# Antibody Fv variants against a bacterial SnoaL-like domain-containing protein

Target, SnoaL-like domain-containing protein: MNTEQIAQRLVELCRQGEYEQAQVELYADDAVSIEPEGLPPEALGNVRGMDAIREKGRKFNEGIETMHGSSVSDPVVAGNWFSLSMRLDVTMKGRGRIDMSEICVYRVRDGKIVHEQFFYDVG

Starting Fv, numbered sequentially along each chain: VH: QVQLVQSGAEVKKPGSSVKVSCKASGYTLTEFSRSWVRQAPGQGLEYLGYINFRTGNTNYNEKFKGRVTITADKSTSTAYMELSSLRSEDTAVYYCARMVLAIFWGLFIDVWGQGTMVTVSS VL: DVVMTQSPLSLPVTLGQPASISCRSSQSLLYTKDESVLNWFQQRPGQSPRRLIYKASNRLSGVPDRFSGSGSGTDFTLKISRVEAEDVGVYYCMQNLKEPLTFGQGTKLEIK

All structures and outcomes here are computed rather than measured, so every effect on binding is a prediction.

1. Heavy W105->L with light K55->D ranks level with the parent sequence, which is kept. Leucine still lies against target E42 and A43 and makes a backbone hydrogen bond to R95, but lacks tryptophan's K59 contact and hydrogen bond to the E42 backbone. Light D55 only grazes target E42, where lysine rested, and heavy I103 loses target M92. Gains and losses may cancel.

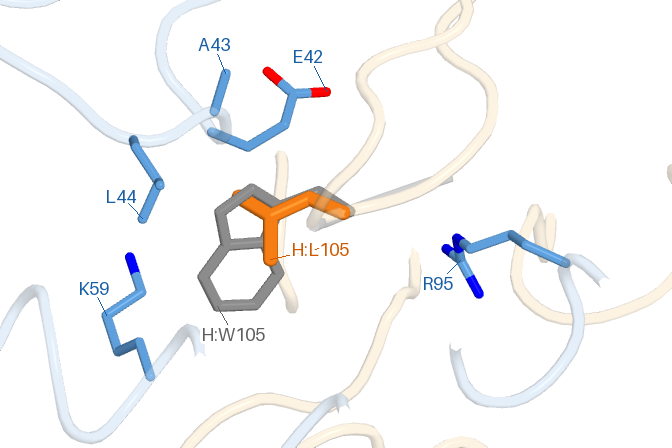
Heavy W105->L, with the old side chain gray, the new one orange, and target residues including E42, A43, K59 and R95 blue. In every panel, a dashed line is a polar contact in that particular model; some don't hold up in repeat predictions, and the text doesn't count them.

2. Heavy V100->Q with light K33->W ranks worse. In the parent sequence, the valine rests on target P40 and the lysine sits near the similarly charged target R58. Neither replacement is placed reliably, so added polarity and added bulk are both only possible causes.

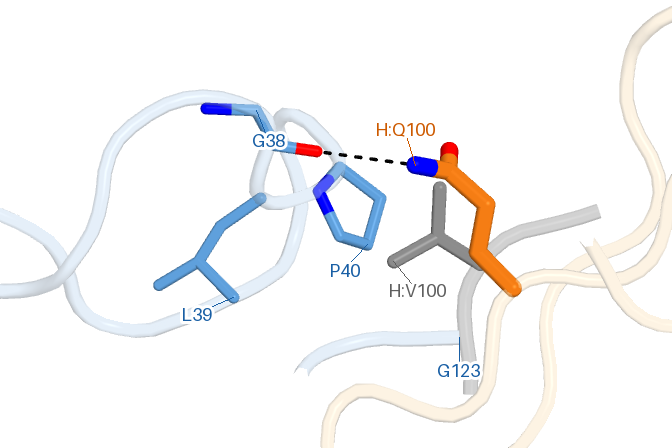
Heavy V100->Q beside target G38, L39, P40 and G123.

3. Heavy D110->N with light Y31->V gives a poorer predicted binder. The aspartate hardly reaches target P40, whereas the tyrosine lies against target G63 and K93. Losing the ring seems the likelier cost, but the changes are not separated and the mutant's geometry is uncertain.

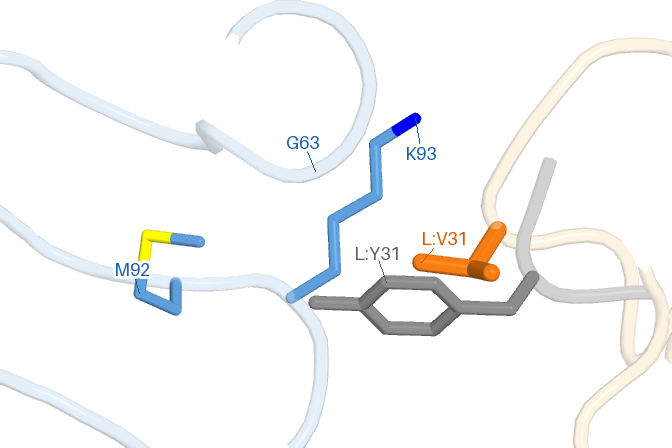
Light Y31->V near target G63, M92 and K93.

4. Heavy F104->L with heavy F108->Y leaves the ranking about the same, and neither is kept. Leucine retains target F60 but not L44, while tyrosine retains target E42 but not P40. A new hydrogen bond from light K55 to the target E42 backbone may offset the thinner packing.

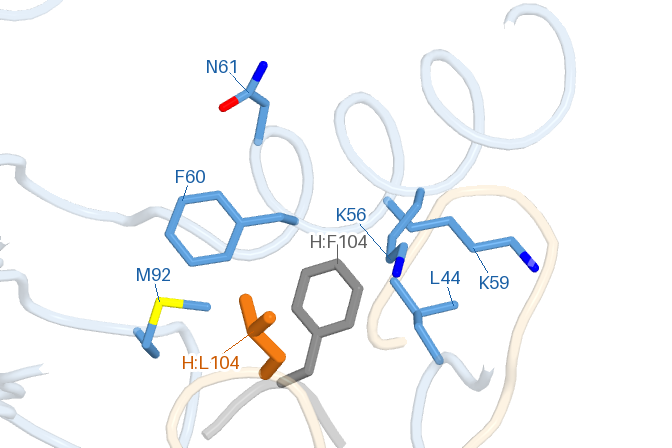
Heavy F104->L with target L44, K59, F60 and M92.

5. Heavy F104->L alone also ranks alongside the parent sequence, which stays. Contact with target F60 again survives while L44 is lost, and heavy N52 gains a hydrogen bond to the target G123 backbone. A smaller hydrophobic side chain appears sufficient here.

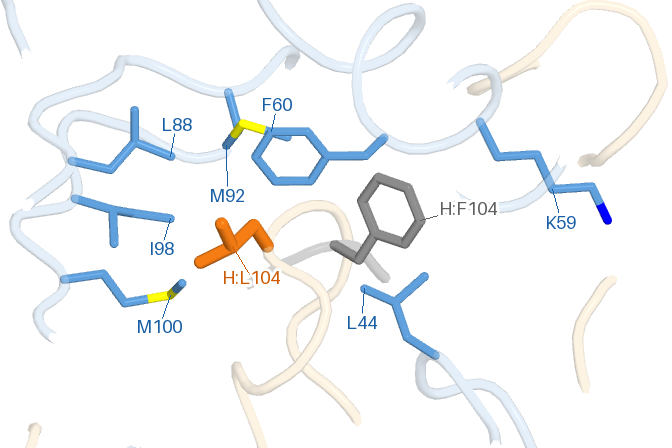
Heavy F104->L among target L44, F60, M92, I98 and M100.

6. Heavy A102->L ranks better and becomes the parent sequence. Alanine touches only target A43; leucine also reaches E42 and V122, and its backbone hydrogen-bonds to R95. Light Y31 gains hydrogen bonds with target K93, although heavy S33 loses its bond to target G123 and heavy W105 leaves target K59. The larger aliphatic group probably fills space that alanine leaves empty.

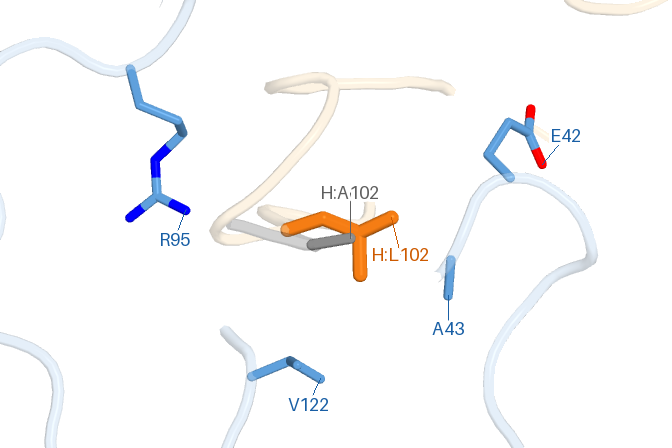
Heavy A102->L with target E42, A43, R95 and V122.

7. With heavy G106->W, the mutant ranks worse. Glycine skims target G94 and R95, and tryptophan finds no consistent contact despite its size. The CDR-H3 loop may need glycine's compactness or backbone freedom at this point.

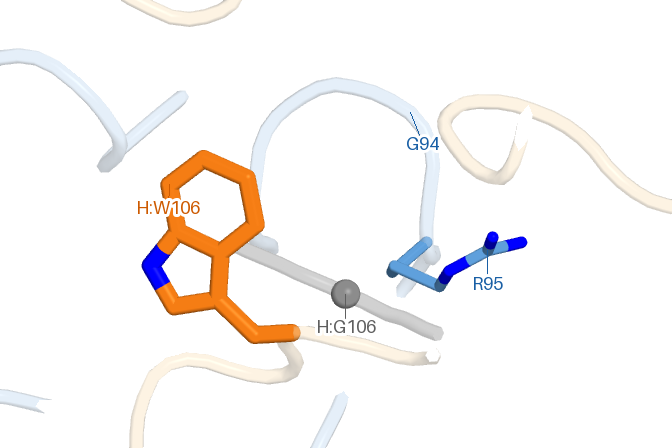
Heavy G106->W beside target G94 and R95.

8. Heavy N52->W makes a poorer predicted binder. Tryptophan rests on target G123, which asparagine only brushes, and the light N96 backbone gains a hydrogen bond to target R95. However, heavy L102 loses its own bond to that arginine, heavy L102 and W105 lose packing against target E42, and heavy E31 nears the similarly charged target D121. The added bulk seems to unsettle more useful contacts than it creates.

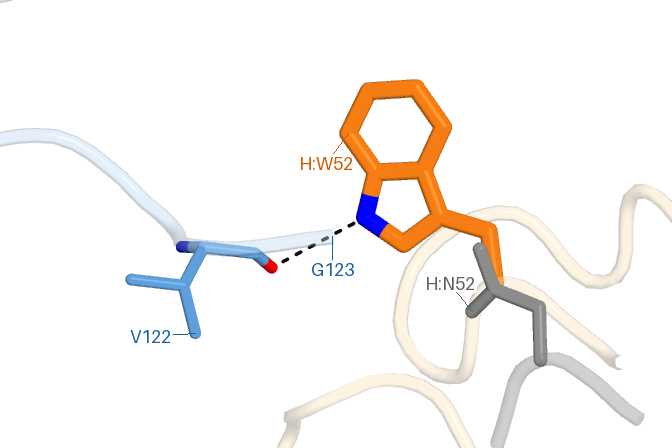
Heavy N52->W near target V122 and G123.

9. Light Y31->E ranks far worse. Tyrosine covers target G63 and K93 and hydrogen-bonds with K93 through both backbone and side chain. Glutamate cannot be positioned with confidence, but a flexible, charged group is presumably a poor substitute for the ring and hydroxyl, consistent with mutant 3.

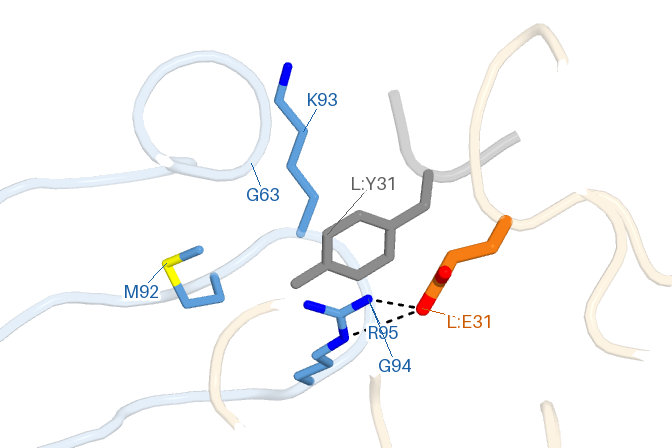
Light Y31->E with target G63, M92, K93, G94 and R95.

10. The light T32->Y mutant is a poorer predicted binder. Threonine sits against target E62, on a helix. Tyrosine may be too large for that surface, although its placement is too uncertain to show this.

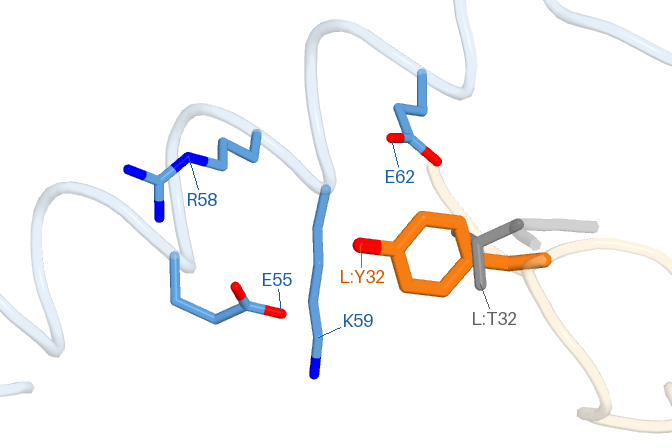
Light T32->Y alongside target E55, R58, K59 and E62.

11. Heavy R54->Y together with heavy I103->E ranks worse. Tyrosine settles against target D121, which arginine scarcely meets, but glutamate keeps only I98 of isoleucine's target partners I98, M100 and Y120. Heavy S33 regains its bond to target G123, while heavy L102 loses target E42 and the light Y31 backbone loses its bond to target K93. Placing a charge in a hydrophobic patch is a plausible cost, though neither change is tested alone.

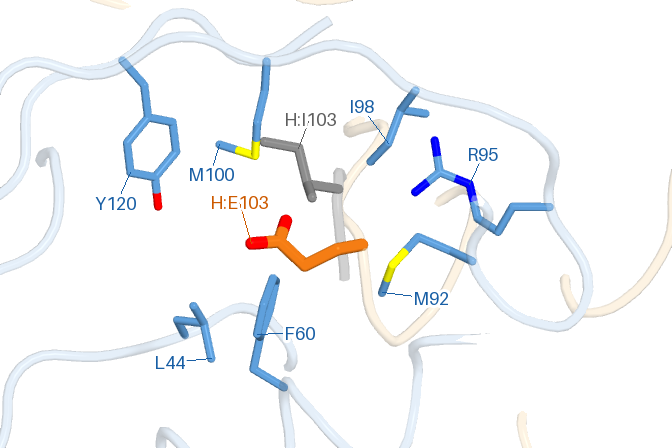
Heavy I103->E among target M92, I98, M100 and Y120.

12. Heavy L107->P yields a better predicted binder and is carried forward. Leucine makes only glancing contact with target G94 and R95, whereas proline sits against R95, and heavy F104 now reaches target G63. Proline restricts the backbone and may hold CDR-H3 in a shape that suits the target.

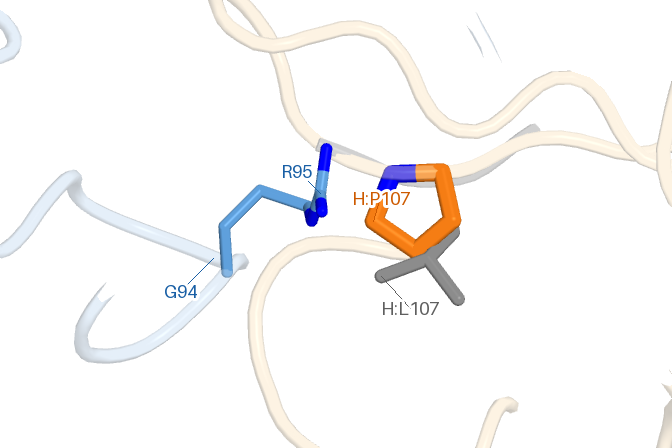
Heavy L107->P next to target G94 and R95.

13. Heavy L102->Y ranks worse than the new parent sequence. Tyrosine gives up target E42, keeps A43 and the backbone bond to R95, and adds L39, L44, Y120 and V122, with hydrogen bonds to L44 and Y120. Heavy F104 and W105 also gain contacts. Yet heavy I103 loses target M92 and I98, and heavy L101 loses its backbone bond to target R95. The ring may win its contacts by displacing neighbors that matter more.

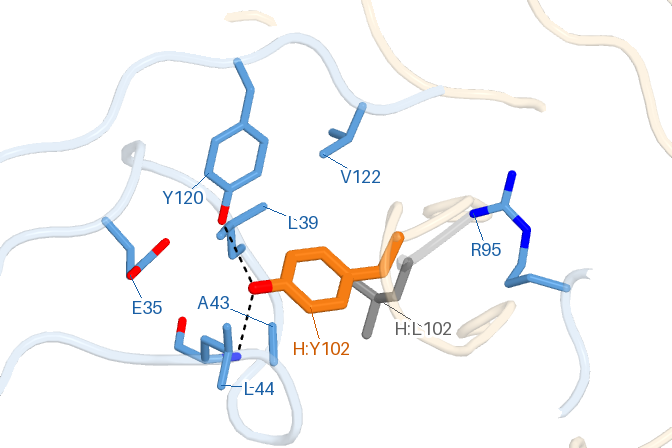
Heavy L102->Y with target L39, A43, L44, R95, Y120 and V122.

14. Heavy F108->V with light E35->D ranks far better, and both are kept. Valine meets target P40 and E42 as phenylalanine does, and aspartate preserves the salt bridge to target K59. Heavy L102 gains target L39 and P40, while heavy I103 loses target M92, heavy F104 loses target G63, and heavy W105 loses its hydrogen bond to target E42. Shorter side chains may allow a closer fit, but the contacts do not explain the size of the gain, and neither change can be credited alone.

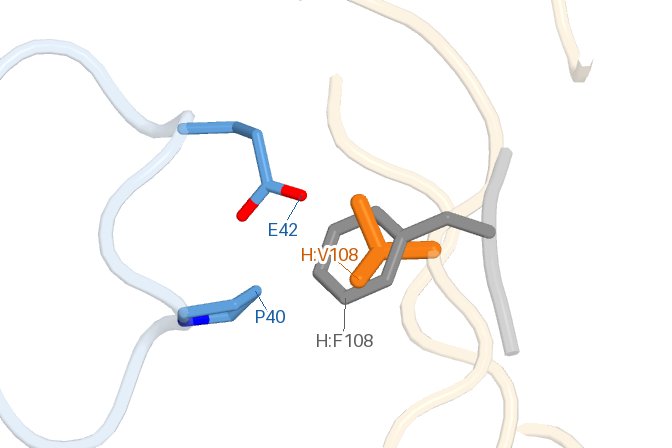
Heavy F108->V beside target P40 and E42.

The best design overall is mutant 14, which carries heavy A102->L, L107->P and F108->V with light E35->D. It ranks far better than the starting Fv, and its interface is predicted with confidence.

Final Fv: VH: QVQLVQSGAEVKKPGSSVKVSCKASGYTLTEFSRSWVRQAPGQGLEYLGYINFRTGNTNYNEKFKGRVTITADKSTSTAYMELSSLRSEDTAVYYCARMVLLIFWGPVIDVWGQGTMVTVSS VL: DVVMTQSPLSLPVTLGQPASISCRSSQSLLYTKDDSVLNWFQQRPGQSPRRLIYKASNRLSGVPDRFSGSGSGTDFTLKISRVEAEDVGVYYCMQNLKEPLTFGQGTKLEIK

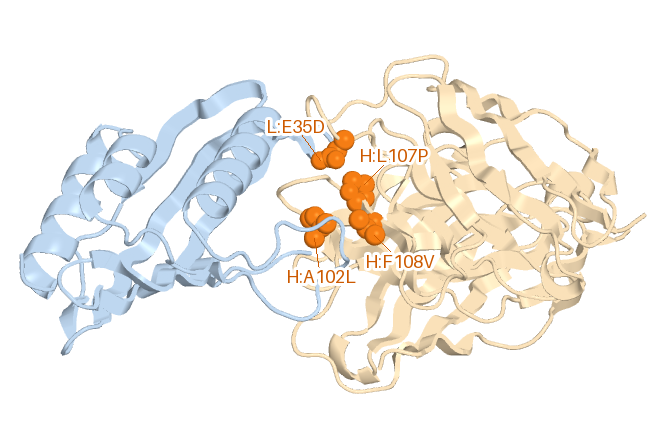
The final complex, with the target pale blue, the Fv pale orange and side chains that differ from the start as orange spheres.

Against this target, the predictions favor a hydrophobic CDR-H3 with carefully sized side chains. Heavy V100, L102 and V108 cover the target loop from L39 to A43, heavy I103 meets target I98, M100 and Y120, and the heavy L101 and L102 backbones hydrogen-bond to target R95. Leucine is preferred to alanine or tyrosine at heavy 102, and proline to leucine at heavy 107, while heavy 104 accepts phenylalanine or leucine against target F60.

On the light chain, the favored design keeps Y31 against target G63 and K93, and a small residue at light 32. Complementary charges pair light D34 with target R58, light D35 with target K59, and light R51 with target E42.

The predictions disfavor glutamate at light 31 and large aromatics at heavy 52, 102 and 106 or light 32. Paired changes suggest, less firmly, avoiding polar or charged residues at heavy 100 and 103. Extra contacts at one position are not expected to help when they disturb the rest of CDR-H3.